A nanobody against a thioredoxin domain-containing protein from Clonostachys

The target, a Clonostachys thioredoxin domain-containing protein or one domain of it, had this sequence: MPVRNITSEDAFDNLLVENRVAVIEFYSSTSGSCRAIASVFAHCSDWEKFHAVSFFRVDAGELPQLSEHRGVTAMPTFQLYVGGDKVDEIKGSNQTALVGLIEAVL

The binder began as this nanobody: QVQLVESGGGLVQAGGSLRLSCAVSGRTDSVRVNGWFRQAPGKEREFVAGILRFNGKTYVADSAKGRFTISRDNAKNSVYLQMDSLKPEDTALYYCAAAPKYRFGGVYSEEDYDYWGQGTQVTVSS

Predicted starting complex, target first:
């Protein structure tokens, strides 16, 4: 499943209701760390073992109030939501930590 | 590969307080959710409180809100349940539970947890 871009607070609220398990990348287009891990995140979204997980991304520069309200303090930040609740997160571009975050729901 | 041992139970008068402890050993860094459940004689085991490792967010059953507080000390690998304003209805065997993974429904069901202690008895007299 391709990674879906979230461009409004309403769309963000909807994804939490509509998706049982969601992983959300908060990124900045000006961050080298975000560029380094973006292909890993996209690759994860295409893995068969993660087929039940929905993958989303938010440009924190375009939605700064949403990002602040969701506790984003570093770029990139990846947050895991189960049943609409944030249950885990990682900060930074660590590939192994990202895969481990998603595997926590398997 | 995670072991849980509860302690701190006992007999207490209604209106009193107790603090339960749960010592967590084994692969303690793999635990992502801790919980407390209780079972009164002849009843099913029910959720009391839960806590997420990631940010310390807590969940408390409606029957215990305002009276019971769950907490976690990562340095000591221990989970606590502070029980205040105890009622005879709180009399039960209290179990500590742990999960290395997140499951549908979050923290509220027995099926969300993999590891269980043997329980500590709390008896509240009127």
């Amino acid at each position: 499943m391709p990674v879906r871009n979230i461009t409004s607070e309403d769309a963000f609220d909807n994804l939490l209701v509509e998706n049982r398990v969601a992983v959300i990348e908060f990124y900045s287009s000006t961050s080298g760390s975000c560029r380094a891990i973006a292909s890993v995140f996209a690759h994860c979204s295409d893995w068969e073992k993660f087929h039940a997980v929905s993958f989303f991304r938010v440009d924190a520069g375009e939605l700064p109030q949403l990002s602040e309200h969701r506790g984003v303090t570093a770029m990139p930040t990846f947050q895991l939501y189960v049943g609409g609740d944030k249950v885990d997160e990682i900060k930074g571009s660590n590939q192994t930590a990202l895969v481990g975050l998603i595997e926590a729901v398997l | 590969q995670v072991q849980l041992v509860e302690s701190g139970g006992g007999l207490v008068q209604a209106g009193g307080s107790l603090r339960l402890s749960c010592a967590v050993s084994g692969r303690t860094d793999s635990v992502r959710v801790n919980g407390w459940f209780r079972q009164a004689p002849g009843k099913e085991r029910e959720f009391v409180a839960g806590i997420l490792r990631f940010n310390g967010k807590t969940y408390v059953a409606d029957s215990a809100k305002g009276r019971f507080t769950i907490s976690r000390d990562n340095a000591k690998n221990s989970v606590y349940l502070q029980m205040d304003s105890l009622k005879p209805e709180d009399t039960a065997l209290y179990y500590c539970a742990a999960a290395p993974k997140y499951r549908f429904g979050g923290v509220y069901s027995e099926e969300d947890y993999d590891y269980w202690g043997q329980g500590t008895q709390v008896t509240v007299s009127s």

The site included a target strand running from Asp85 to Glu89, a helix carrying Ala104, and a loop carrying Arg20. From the nanobody's CDR2, Phe54 lay along the strand, Leu52 touched target Val87, and Lys57 formed a salt bridge with target Asp85. Arg32 of CDR1 paired with target Asp88. In CDR3, Lys101 and Tyr102 met the helix, and Phe104 rested on target Arg20.

Numbering is sequential along each chain and follows no antibody scheme. Every structure and binding outcome here was predicted by computation, and none was measured.

1. The first mutant, Y102I in CDR3, was disfavored by the calculation. Tyr102 had touched target Leu80, Val87, Asp88 and Ala104, with hydrogen bonds to Asp88 and to the backbones of Val87 and Ala104. Isoleucine lacks both ring and hydroxyl, which may be why the mutant could not be placed reliably. The starting design remained the running best.

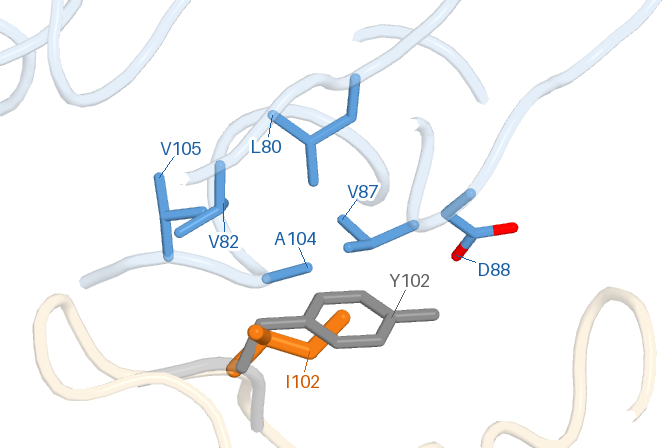
Y102I is shown near target Leu80, Val87, Asp88 and Ala104, with the old side chain gray, the new one orange and target residues blue. In every panel, a dashed line is a polar contact in that particular model; only those that persist from model to model count as bonds in the text.

2. Combining Y102I with G106E and Y113F, all in CDR3, was expected to help. Ile102 kept the tyrosine's contact with target Val87 and its backbone hydrogen bond with Ala104. Binder Asn55 gained a hydrogen bond to the target's Lys86 backbone, and binder Phe104 reached target Val82. Positions 106 and 113 made no lasting contact before or after, so one or both mutations may have compensated for Y102I indirectly. All three were carried forward.

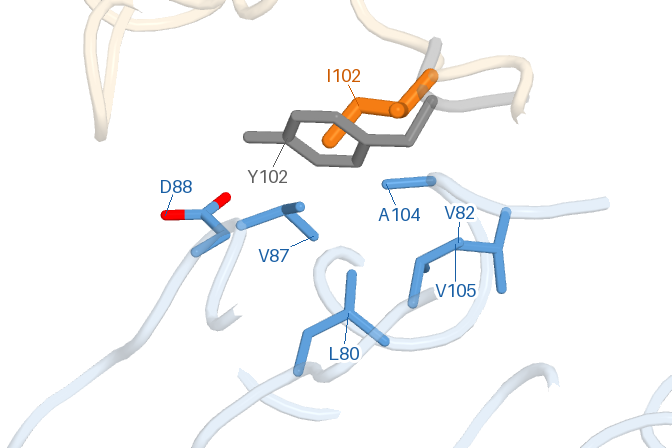
Y102I is shown with target Val82, Val87 and Ala104.

3. F54L, R103I and F104L together were strongly disfavored. In the running best, Phe54 covered target Lys86 through Glu89, Arg103 hydrogen-bonded to the backbone of target Leu106, and Phe104 touched target Val82 and Val105. No dependable complex emerged, perhaps because two broad rings were lost at once.

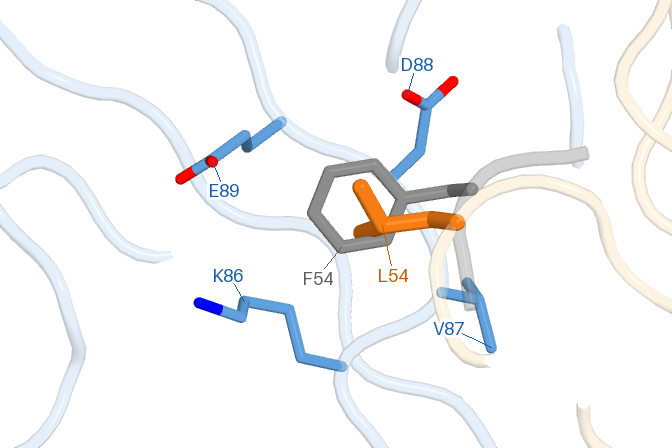
F54L is shown beside target Lys86 through Glu89.

4. The mutant carrying R32K, K101V and F104G was expected to hurt. Arg32 had paired with target Asp88 and, like Lys101, touched target Ala104, while Phe104 had met two target valines. Lysine keeps arginine's charge but not its forked hydrogen-bonding group, and glycine has no side chain to pack. The mutant's placement was uncertain, and no single mutation could be blamed.

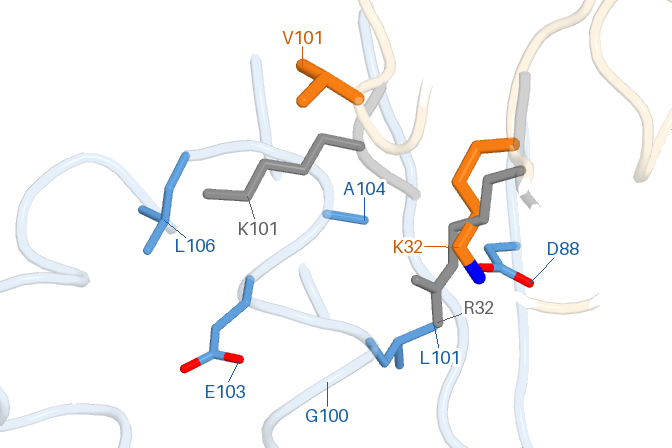
R32K and K101V are shown near target Asp88 and Ala104.

5. The calculation strongly disfavored I102E. Ile102 had rested against target Val87 while its backbone bonded to Ala104, and the glutamate mutant found no convincing fit. A carboxylate probably paid too high a price for shedding water on this nonpolar patch.

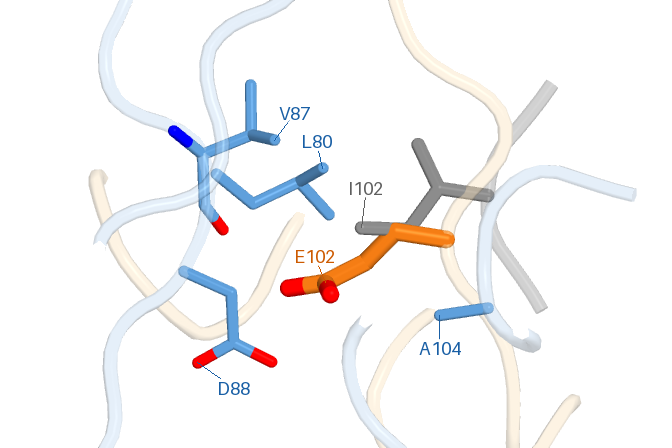
I102E is overlaid on the earlier design's pose, near target Leu80, Val87, Asp88 and Ala104.

6. F54E, in CDR2, was expected to hurt badly. The ring had lain across target Lys86 through Glu89, and without it the nanobody had no reliable position. Glutamate plausibly both gave up that packing and brought a negative charge toward target Asp88 and Glu89.

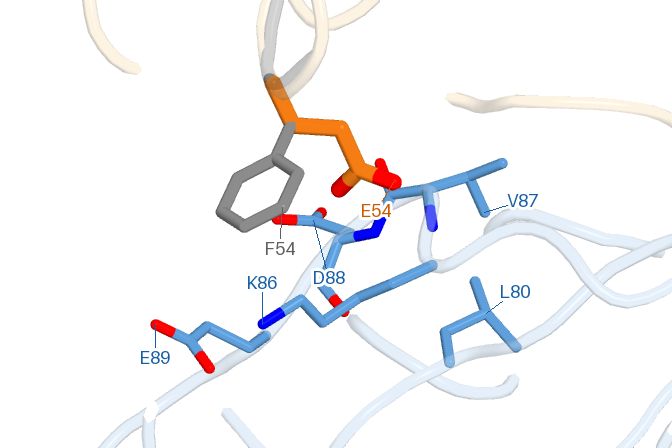
F54E is overlaid on the earlier design's pose, beside target Lys86 through Glu89.

7. R32L, F54L and P100A, one in each CDR, were heavily disfavored. They removed the charge that paired with target Asp88, the ring on the strand, and a proline that only grazed target Ala104. The first two losses seemed the likelier causes, although the predicted complex was too uncertain to show new contacts.

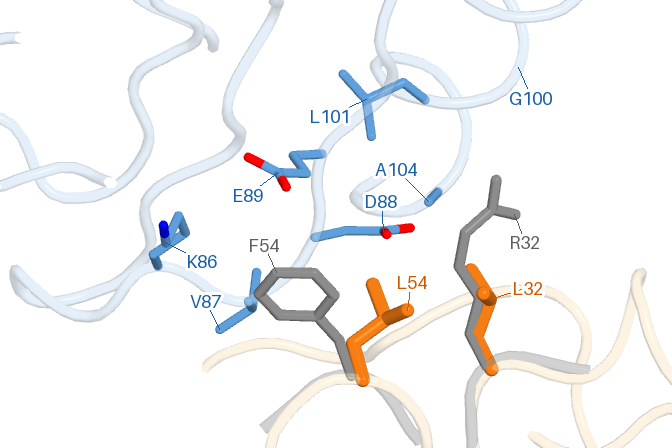
F54L and R32L are overlaid on the earlier design's pose, near target Val87, Asp88 and Ala104.

8. R103G, in CDR3, was about neutral in the calculation. The arginine's hydrogen bond to the backbone of target Leu106 disappeared, and glycine formed nothing lasting in its place. That bond apparently contributed little, though the running best kept Arg103.

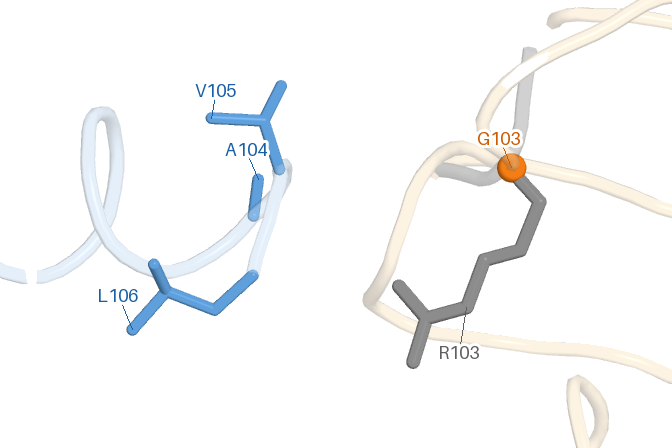
R103G is shown with target Ala104, Val105 and Leu106.

9. At the same position, R103Y was expected to hurt. Tyrosine also lost the bond to target Leu106 and found no stable partner. Since glycine had given up that bond harmlessly, the contacts did not explain the result; the bulky ring may have suited the loop poorly.

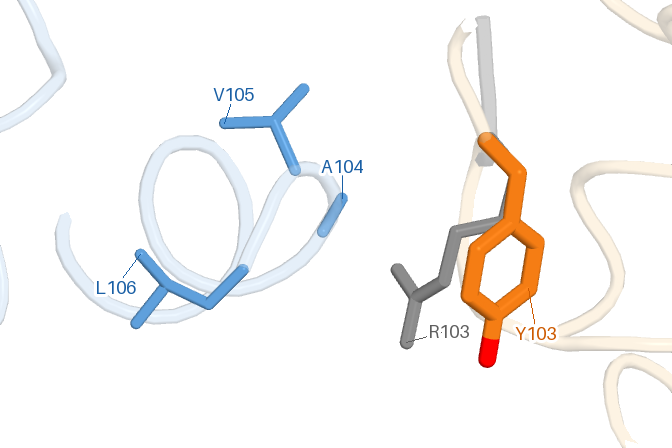
R103Y is shown with target Ala104, Val105 and Leu106.

10. V33I, in CDR1, left the prediction essentially unchanged. Neither side chain held a contact with the target, so the extra carbon presumably had nothing to add. Val33 was retained.

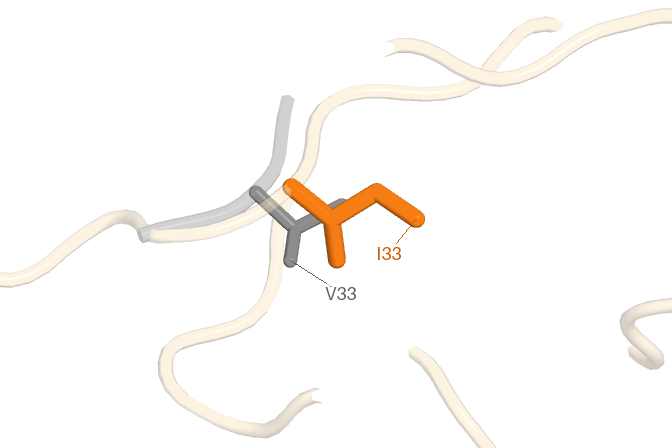
V33I is shown with no target residue near enough to draw.

11. F54A, K57N and I102L were expected to hurt severely. Alanine removed the ring from the target strand, asparagine removed the charge that paired with target Asp85, and leucine reshaped the side chain that had met target Val87. The mutant had no trustworthy placement, and the three effects could not be separated.

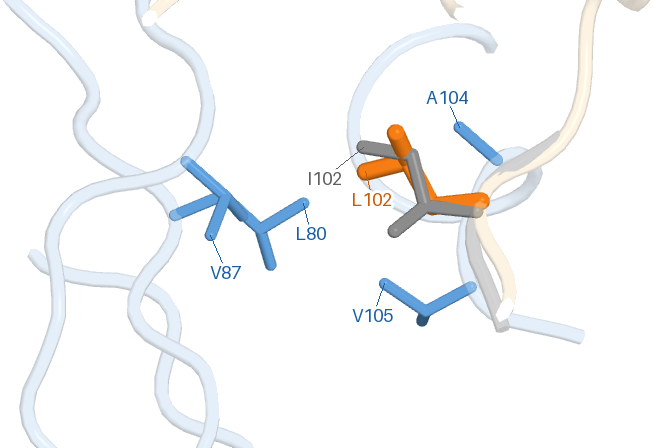
I102L is shown among target Leu80, Val87, Ala104 and Val105.

12. The combination of L52F, F54N and F104N was strongly disfavored. Leu52 and Phe54 had shared target Val87, while Phe104 had lain on target Val82 and Val105. Small polar amides were probably poor substitutes for the rings, and a larger residue at 52 may have crowded the strand, but no clear binding arrangement emerged to confirm either idea.

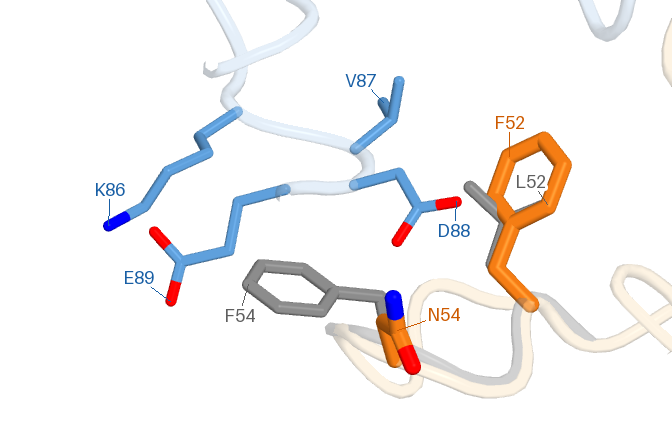
F54N and L52F are overlaid on the earlier design's pose, beside target Lys86 through Glu89.

13. F104P, in CDR3, was favored by the calculation. Where phenylalanine had touched target Val82 and Val105, proline settled against target Arg20 and Val21. Its compact ring restricts the backbone and may have held the loop in a shape suited to this surface. The mutation joined the running best.

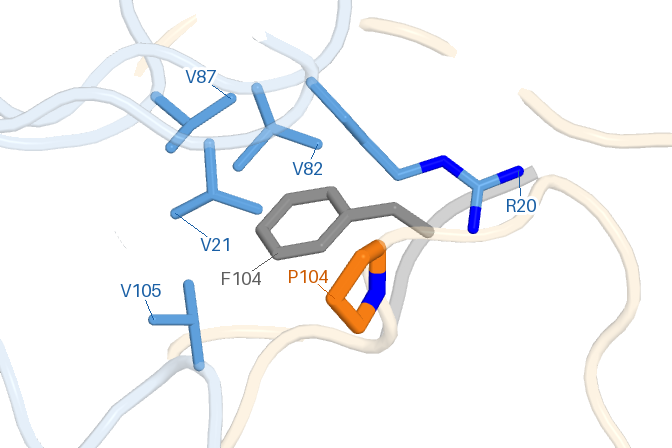
F104P is shown with target Arg20, Val21, Val82 and Val105.

14. Next door, G105D was expected to help greatly. Neither glycine nor aspartate held a contact with the target, but the neighbors gained some. Binder Pro104 added target Val105, and binder Glu106 now formed a salt bridge with target Arg20 and leaned on Val82. Replacing a flexible glycine probably steered the loop into that arrangement. This mutant became the running best.

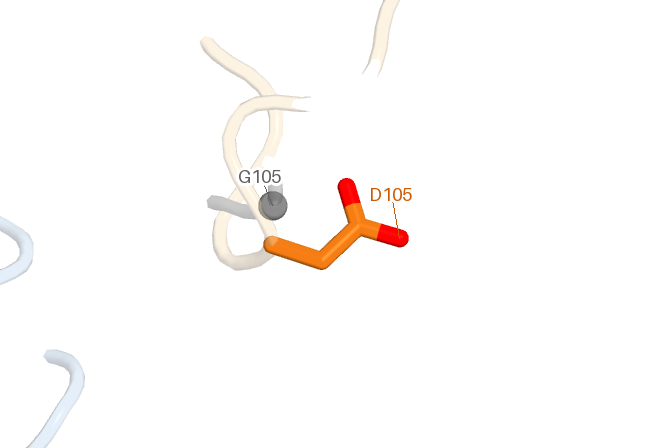
G105D is shown with no target residue near enough to draw.

15. F54N, I102T and P104L together were heavily disfavored. The original residues had packed against the target's strand and its Val21 and Val105, and the Pro104 backbone had hydrogen-bonded to target Arg20. The mutant could not be positioned with confidence, perhaps because two nonpolar contacts turned polar as the loop lost a proline.

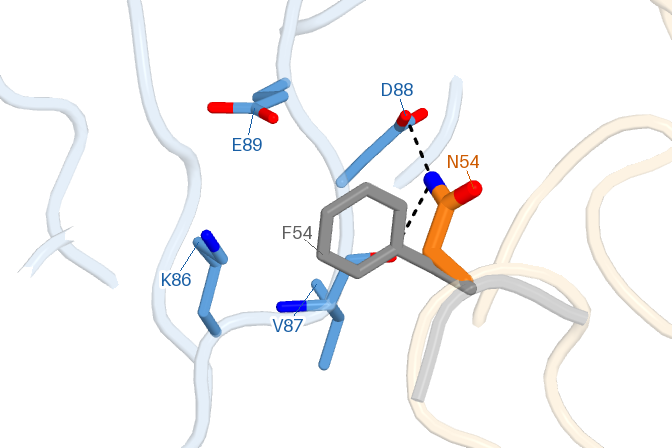
F54N is shown beside target Lys86 through Glu89.

16. On its own, F54A was expected to hurt a great deal. Phenylalanine had spanned target Lys86 through Glu89, whereas alanine only brushed Val87 and Asp88. Because no charge was introduced, this mutant pointed to the lost packing surface itself as the cause.

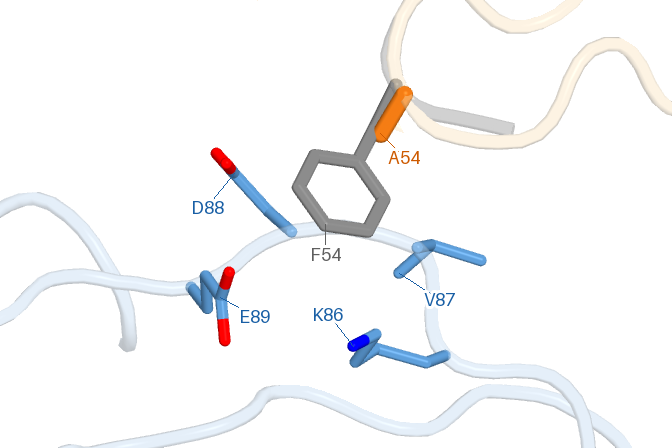
F54A is shown beside target Lys86 through Glu89.

17. The calculation strongly disfavored the CDR3 mutant P100L, P104Y and E106K. Leu100 lost the proline's faint touch on target Ala104. Tyr104 lay against target Arg20, Val21 and Leu106, without the earlier hydrogen bond to Arg20 or the contact with Val105. Lys106 lost both the salt bridge to target Arg20 and the packing on Val82. Reversing the charge near that arginine was a plausible cause, though it was never tested alone.

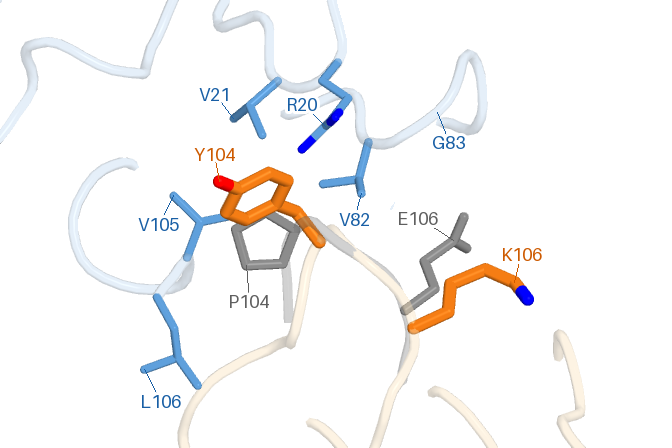
P104Y and E106K are shown with target Arg20, Val21, Val82, Val105 and Leu106.

The best design overall was mutant 14, which carried Y102I, F104P, G105D, G106E and Y113F. It was strongly favored over the start, its interface was predicted with confidence, and its sequence was: QVQLVESGGGLVQAGGSLRLSCAVSGRTDSVRVNGWFRQAPGKEREFVAGILRFNGKTYVADSAKGRFTISRDNAKNSVYLQMDSLKPEDTALYYCAAAPKIRPDEVYSEEDFDYWGQGTQVTVSS

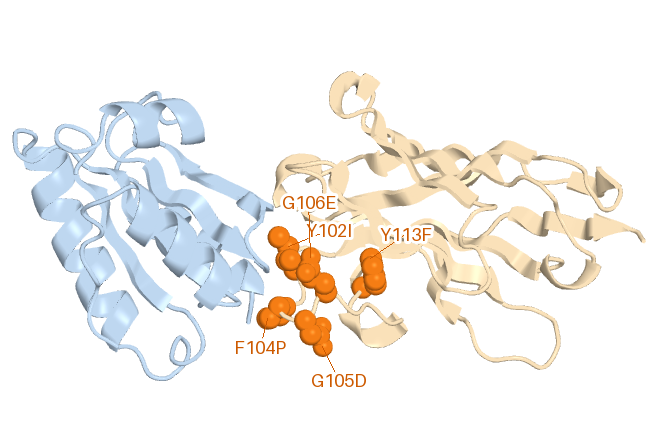
The whole final complex is shown with the target pale blue, the binder pale orange and the side chains that differ from the start as orange spheres.

For this target, the predictions favored a broad aromatic side chain at binder position 54, lying along the strand from Lys86 to Glu89. Around it, Leu52 covered target Val87, Asn55 bonded to the strand's backbone, and positive Arg32 and Lys57 met target Asp88 and Asp85, although none of these four was tested alone. Position 102 suited a large, mostly nonpolar residue against target Val87, with isoleucine favored only alongside G106E and Y113F. Further along CDR3, the predictions favored proline at 104 and aspartate at 105, the latter apparently helping Glu106 reach target Arg20, even with the like charge of target Asp85 nearby.

They disfavored every mutant that replaced Phe54, as well as glutamate at 102, tyrosine at 103, and the combinations that removed a salt-bridging charge. Predicted binding was best when the contacts on the strand stayed in place and CDR3 also engaged the target around Arg20.